Stepwise edits to a nanobody against a SiaC family domain

The target was a SiaC family regulatory phosphoprotein domain-containing protein from Crocinitomicaceae.

Target sequence: MQRLKIDPTASSFFVDLNADTGIFNFQGESRPENAPSFFEPIIAWLITYRNTIEKDKDSHHLKVIFKLDYFNSTSTKYIVDIAKLLKSIDDLPNVNLATEWFYKSIDEDIRDSGNELIDWTGLKIKLIPYD

Starting nanobody (both chains numbered sequentially, without an antibody scheme): QVQLQESGGGLVQAGGSLRLSCAASGRTSGIYLMGWFRQAPGKEREFVAAIFLSGGGANYADSVKGRFTISRDNAKNTVYLQMNSLKPEDTAVYYCAAFLFPLSSPPEIYWGQGTQVTVSS

Predicted complex (target, then binder):
């Protein structure tokens, strides 16, 4: 499946979704003027990925990395949808998925958002502070 | 800085086997994934196999599943690629890659110089 790579801007995340290595990476800030235009391709890619590996007999090992500095409320809705998709992927019997949520030690808002994602979606997330 | 040294390439007949090694040296403590990519003449570099260092398992390209096995020796910072049932289409330069995730930087990928694998029919 073709890799999805989106370069960061001042208002949108770096995104790197690599089905070969199993690394899904989200980093930076998100306040896009057109949130559907930014997020819908990401969601579509994840849906296609889930459908592809659901039919596959082989095991898939995934690591999802969130290192988000800021995101607005509109982005939060899409991040929740992404986390729900990741949960549905992790529920597949042939998938081993680990999600890591990096936050600056002083940023309690980003830490709390990670905990809320766990509560809202059931996705297992390891919260990792950094300085 | 991470340095990667591949070894084990060579010429082999179809149906044969080879074992590649890749030793990592330098600042290896941040490596979370190591793997192999290959590039045939006139083609783009393609994924072959990768293994997570902390219990995440291994992933393989569809073209090598069941024939190739990646393994690791964390004490030596070394990964191995056992290649069985080799085919002429496996002919390529095989590159080792190490994926780092420094906490304050974007993920970094370090590449070896490559080792030639040639499978004759």
């Amino acid at each position: 499946m073709q890799r999805l790579k989106i370069d960061p801007t001042a208002s949108s995340f770096f995104v790197d979704l690599n089905a070969d290595t199993g690394i899904f990476n989200f980093q930076g800030e998100s306040r896009p003027e057109n949130a559907p235009s930014f997020f819908e391709p990401i969601i579509a890619w994840l849906i296609t990925y889930r459908n592809t590996i659901e039919k596959d007999k082989d095991s898939h090992h995934l690591k999802v990395i969130f290192k988000l500095d800021y995101f607005n409320s509109t982005s939060t809705k899409y991040i929740v949808d992404i986390a729900k998709l990741l949960k549905s992927i992790d529920d597949l019997p042939n998938v081993n998925l680990a999600t890591e949520w990096f936050y600056k030690s002083i940023d309690e808002d980003i830490r709390d958002s990670g905990n809320e994602l766990i509560d809202w979606t059931g996705l297992k997330i390891k919260l990792i502070p950094y300085d | 800085q991470v340095q990667l040294q591949e070894s084990g390439g060579g010429l082999v007949q179809a149906g044969g086997s080879l074992r590649l090694s890749c030793a990592a040296s330098g600042r290896t403590s941040g490596i979370y994934l190591m793997g192999w990519f290959r590039q045939a003449p006139g083609k783009e570099r393609e994924f072959v196999a990768a293994i997570f260092l902390s219990g995440g398992g291994a992933n393989y390209a569809d073209s090598v599943k069941g024939r190739f096995t990646i393994s690791r020796d964390n004490a030596k910072n070394t990964v191995y690629l056992q290649m069985n049932s080799l085919k002429p289409e496996d002919t390529a330069v095989y590159y080792c890659a190490a994926f780092l995730f420094p906490l304050s930087s974007p993920p970094e990928i370090y590449w070896g110089q490559g080792t030639q694998v040639t499978v004759s029919s």

All structures and binding effects described here were inferred by computation, and none was observed experimentally.

Step 1 made the edit F101R in CDR3 of the starting design, which served as the first reference. Binder F101 had packed against target I65. The predicted effect was strongly negative, and the variant could not be placed reliably on the target. A charged side chain was probably a poor partner for the nonpolar I65, especially with target K63 and K67 nearby.

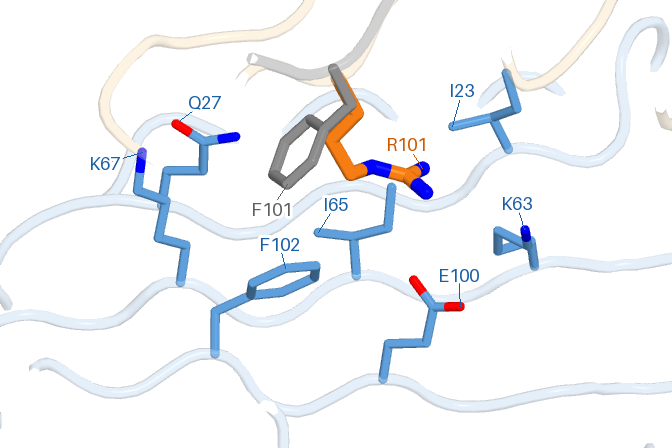
F101R overlaid on the reference pose, with the old side chain in gray, the new one in orange and target residues, including K63, I65 and K67, in blue. The close-ups each come from a single predicted structure, whose polar contacts are dashed; the discussion ignores those that don't recur across predictions.

Step 2 introduced F99L at a CDR3 residue that rested on target T21. This edit also had a large negative predicted effect and left no dependable pose. Leucine kept the hydrophobic character, so the position may have needed the reach and flat face of an aromatic ring.

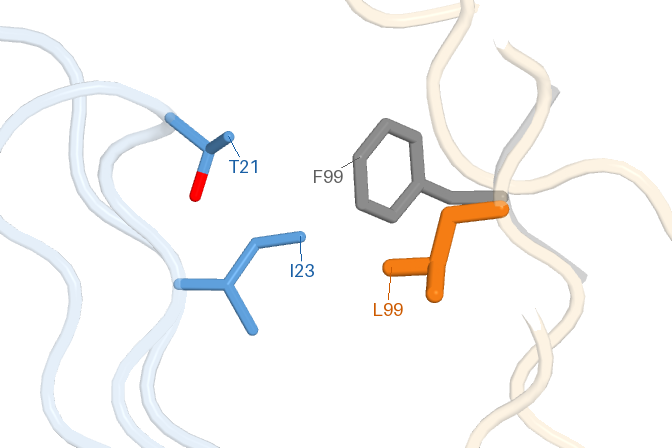
F99L overlaid on the reference pose, beside target T21 and I23.

Step 3 combined G57I in CDR2 with F101L and P106L in CDR3. Binder G57 grazed target H61, F101 lay against target I65, and P106 had no consistent partner. Together the edits were strongly negative in the prediction. No reliable pose emerged, and this step alone could not show which edit was responsible.

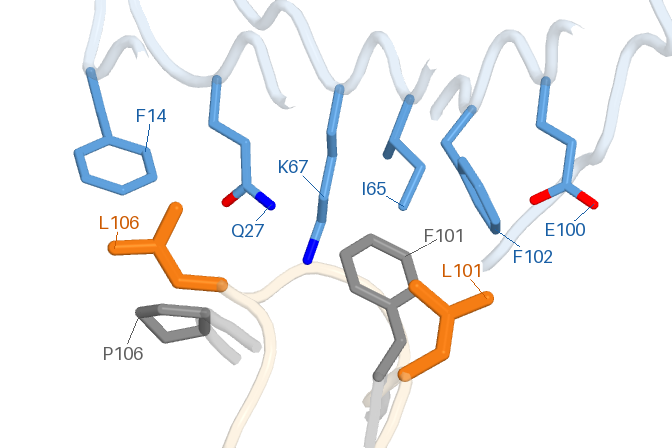
F101L and P106L overlaid on the reference pose, with target F14, I65, K67 and F102 among the residues drawn.

Step 4 tested F101L alone, replacing the ring that sat on target I65. The predicted effect was neutral, and the reference was kept. The leucine lost that packing and only brushed target F102. The position apparently tolerated a smaller nonpolar residue much better than a charged one, and F101L by itself did not explain step 3.

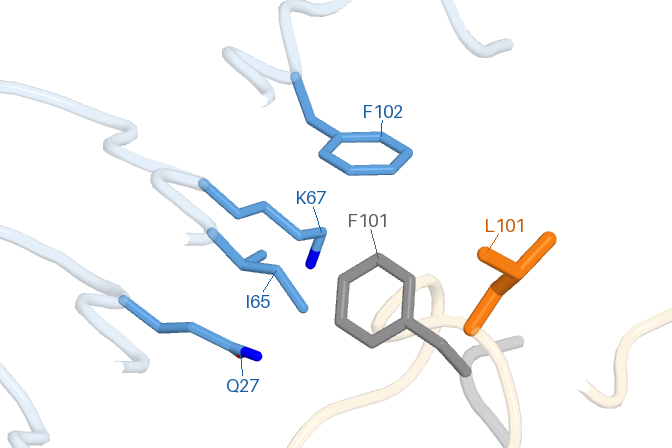
F101L near target Q27, I65, K67 and F102.

Step 5 paired P106L with I109E, at CDR3 positions that had no steady contact with the target. The predicted effect was strongly positive, and the variant became the reference. Binder L106 packed on target P8 and F14, while E109 formed a salt bridge with target R3, although it also lay near the like-charged target D16. Binder F101 gained packing on target K67. The loop seemed to have recruited a hydrophobic patch and a complementary charge, but their contributions could not be separated. With P106L now accommodated, G57I became the main suspect for step 3.

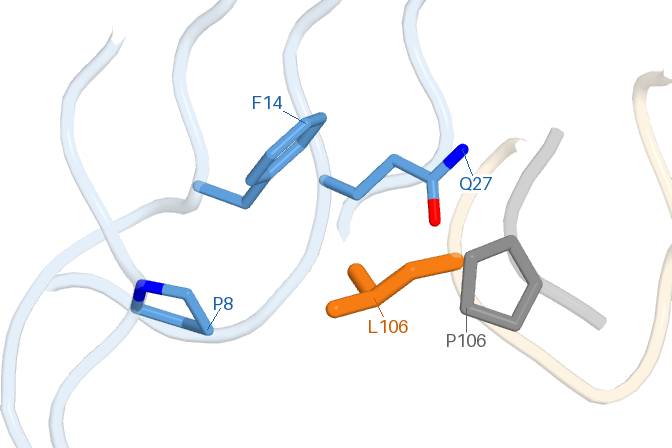
P106L beside target P8, F14 and Q27.

Step 6 made N59Q in CDR2 and S104E in CDR3. Binder N59 had hydrogen-bonded to the backbone of target T21 and H61 and packed on H61, whereas S104 only skimmed target K67. The pair proved strongly negative in the prediction, with no trustworthy pose. Backbone hydrogen bonds demand precise geometry, so the extra methylene of glutamine may have misplaced the amide. A contribution from S104E could not be excluded.

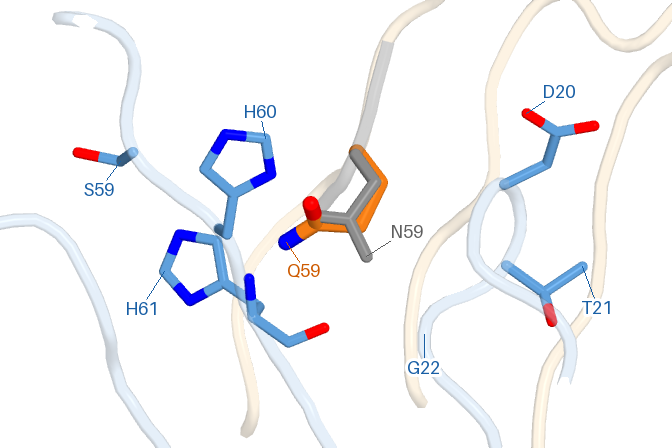
N59Q overlaid on the reference pose, near target D20, T21, H60 and H61.

Step 7 applied G57D, F101K and S105P. In the reference, binder G57 lightly touched target H61, F101 packed on target I65, K67 and F102, and the backbone of S105 hydrogen-bonded to target K67. A large negative effect was predicted. Binder D57 packed on H61 and binder P102 on I65, but K101 and P105 made no steady contact. The backbone hydrogen bonds from binder G56 to H61 and from L103 to K67 disappeared, as did the packing of L106 on target P8. Lysine plausibly shared the drawback of arginine at position 101, and proline, which lacks a backbone NH, may have distorted CDR3. Neither was tested alone.

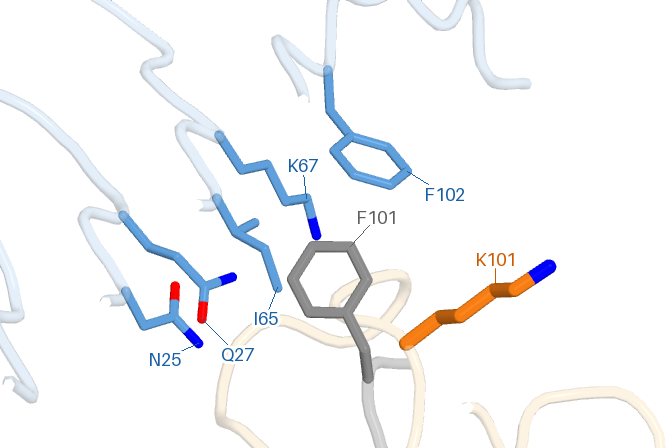
F101K near target N25, Q27, I65, K67 and F102.

Step 8 introduced A58P at a CDR2 residue in marginal contact with target H61. Its predicted effect was strongly negative. The proline touched H61 just as lightly, but binder G56 lost its backbone hydrogen bond to H61, N59 its packing on H61, and framework F47 its packing on target T21. New contact between binder F101 and target N25 did not compensate. The constrained proline backbone probably shifted the neighboring residues that held the target.

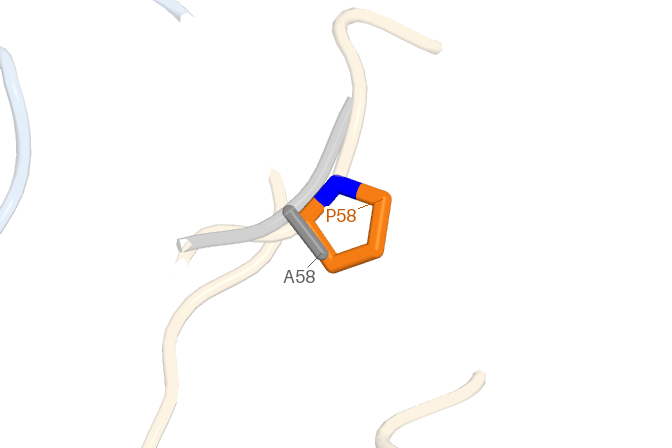
A58P, with no target residue close enough to be drawn.

Step 9 made P102L in CDR3, where the binder's proline had formed a backbone hydrogen bond to target K67. The predicted effect was positive, and the edit was carried into a new reference. L102 lost the hydrogen bond and only grazed K67, so the contacts did not explain the gain. Removing the proline may have let the loop settle more comfortably.

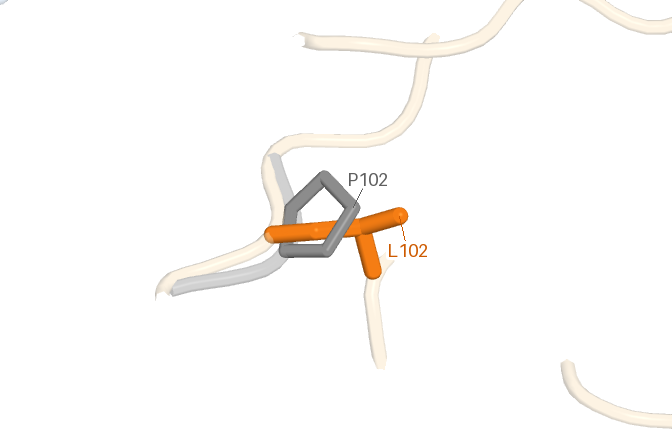
P102L, with no target residue within drawing range.

Step 10 combined Y32V in CDR1 with L103I and E109L in CDR3. Binder Y32 had packed on target I23, K63 and I65 and hydrogen-bonded to target N25. L103 had packed on target F102 and Y130, with its backbone bonded to target K67, and E109 had paired with target R3 near D16. The prediction showed a strongly negative effect. I103 preserved the leucine's contacts, but V32 reached only K63 and L109 had no stable partner. Binder F99 came away from target T21 and P107 from target Q27, although S105 gained a backbone hydrogen bond to Q27. Loss of the tyrosine's broad coverage and of the salt bridge were the likeliest causes.

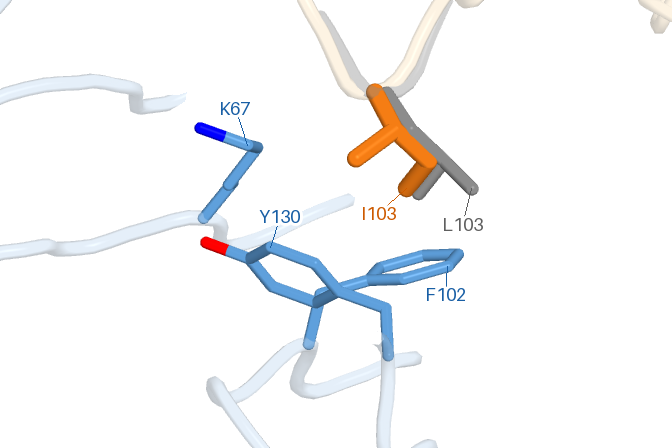
L103I beside target K67, F102 and Y130.

Step 11 joined N59D with F101L. Binder N59 had bonded to the backbone of target T21 and H61, and F101 had lain on target I65, K67 and F102. The predicted effect was again large and negative, and the pose could not be determined. Because F101L had been neutral in an earlier background, N59D was the more probable cause. Aspartate keeps the size of asparagine but gives up its side-chain hydrogen-bond donor, and here it added negative charge near target D20.

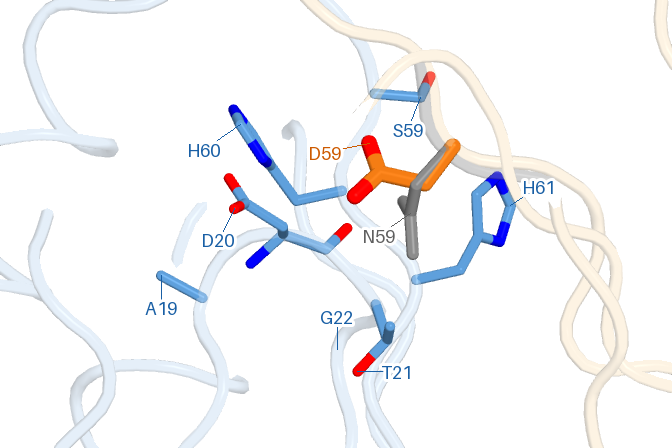
N59D overlaid on the reference pose, near target D20, T21, H60 and H61.

Step 12 made L33Q in CDR1, G55T in CDR2 and F99Y in CDR3. Binder L33 and F99 had both packed on target T21 and I23, while G55 had no regular contact. These edits had a positive predicted effect, and all were taken into the reference. Q33 kept its packing and added a hydrogen bond to the T21 backbone. Y99 stayed on I23 and hydrogen-bonded to target N25, while T55 remained without a partner. Binder Y32 left I23 and gained packing and a hydrogen bond with target E100. The contacts of binder G56 with target H61 and of P107 with target Q27 were lost. Adding polar groups while preserving packing probably suited this partly polar surface, though no edit was isolated.

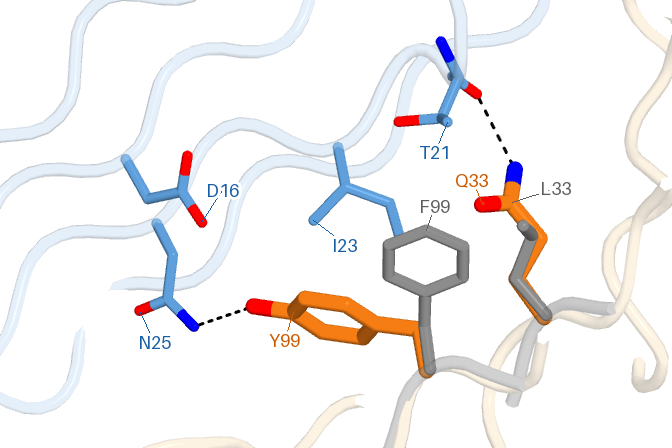
L33Q and F99Y near target D16, T21, I23 and N25.

Step 13 introduced A58Y and S105F at binder residues that lightly touched target H61 and Q27, respectively. The predicted effect was negative, though less so than in the earlier losses. Y58 still only brushed H61, and F105 formed a backbone hydrogen bond to Q27. Neither ring found appreciable packing, but the contacts gave no clear reason for the decline.

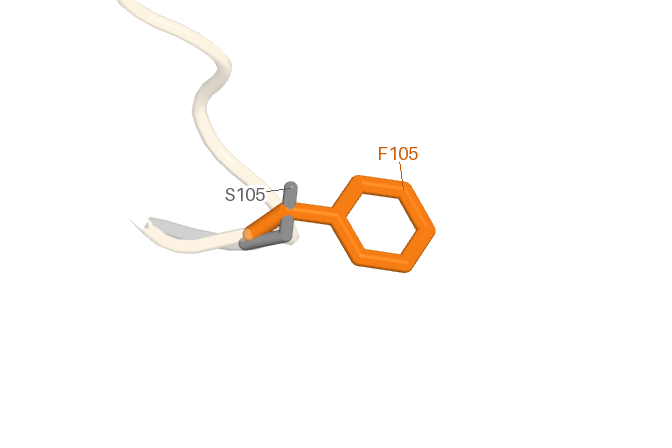
S105F, with no target residue near enough to be shown.

Step 14 paired N59Y with L102H. Binder N59 had held the backbone of target T21 and H61, and L102 had made slight contact with target K67. A strongly negative effect was predicted, and no dependable pose was found. Tyrosine was probably too large to reproduce the asparagine's hydrogen bonds, although L102H may also have contributed.

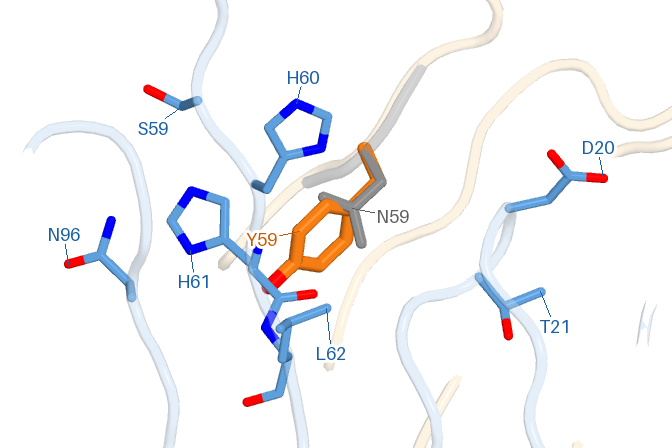
N59Y overlaid on the reference pose, near target D20, T21, H60 and H61.

Step 15 applied N59L, Y99R and S105N. Binder N59 had bonded to target T21 and H61, Y99 had packed on target I23 and bonded to N25, and S105 had grazed target Q27. The combination was strongly negative in the prediction. The nanobody adopted a different pose, with L59 on target A44 and I47, R99 on target L85 and salt-bridged to target D81, and N105 without steady contact. Removing both the amide at 59 and the ring at 99 probably left the original site too poorly matched.

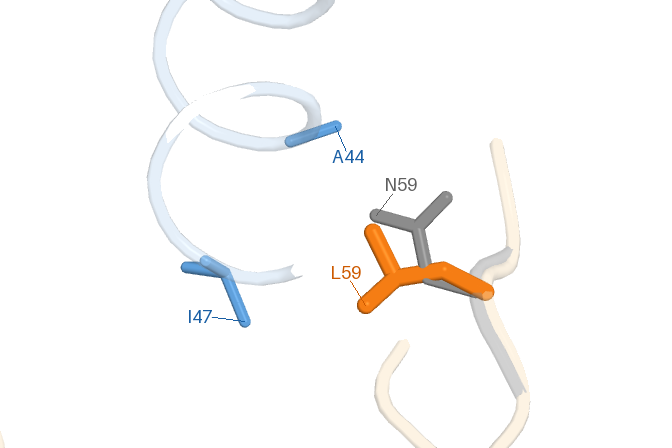
N59L beside target A44 and I47, with the reference binder overlaid on the new pose.

The best design overall was the reference from step 12, carrying L33Q, G55T, F99Y, P102L, P106L and I109E. Its predicted binding was much better than that of the starting design, and its interface was modelled with confidence.

Final sequence: QVQLQESGGGLVQAGGSLRLSCAASGRTSGIYQMGWFRQAPGKEREFVAAIFLSTGGANYADSVKGRFTISRDNAKNTVYLQMNSLKPEDTAVYYCAAYLFLLSSLPEEYWGQGTQVTVSS

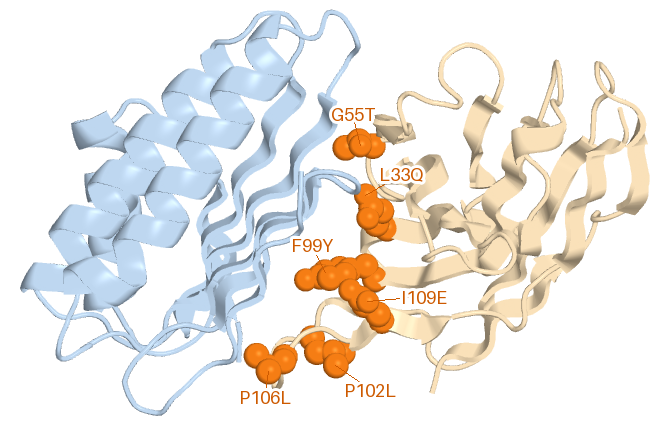
The final complex, with the target in pale blue, the binder in pale orange and the side chains that differ from the start as orange spheres.

For this target, the predictions favored a binder that covered the strand surface around I23, K63 and I65 with aromatic residues, here Y32, F52, Y99 and F101, with leucine tolerated at 101. Binder N59 and Q33 supplied amides that bonded to the target backbone, and the tyrosines at 32 and 99 reached target E100 and N25. In CDR3, the favored design placed L103 on target F102 and Y130, L106 and P107 on target F14, and E109 opposite target R3, with leucine preferred to proline at 102. The unedited framework contributed F47 on target D20 and T21 and K65 against target D56 and D58.

The predictions disfavored proline at binder position 58 and arginine or leucine in place of the rings at 101 and 99, respectively. Every variant that replaced N59 or G57 also had a negative predicted effect, as did those with lysine at 101, arginine at 99 or valine at 32, although these edits were only tested alongside others.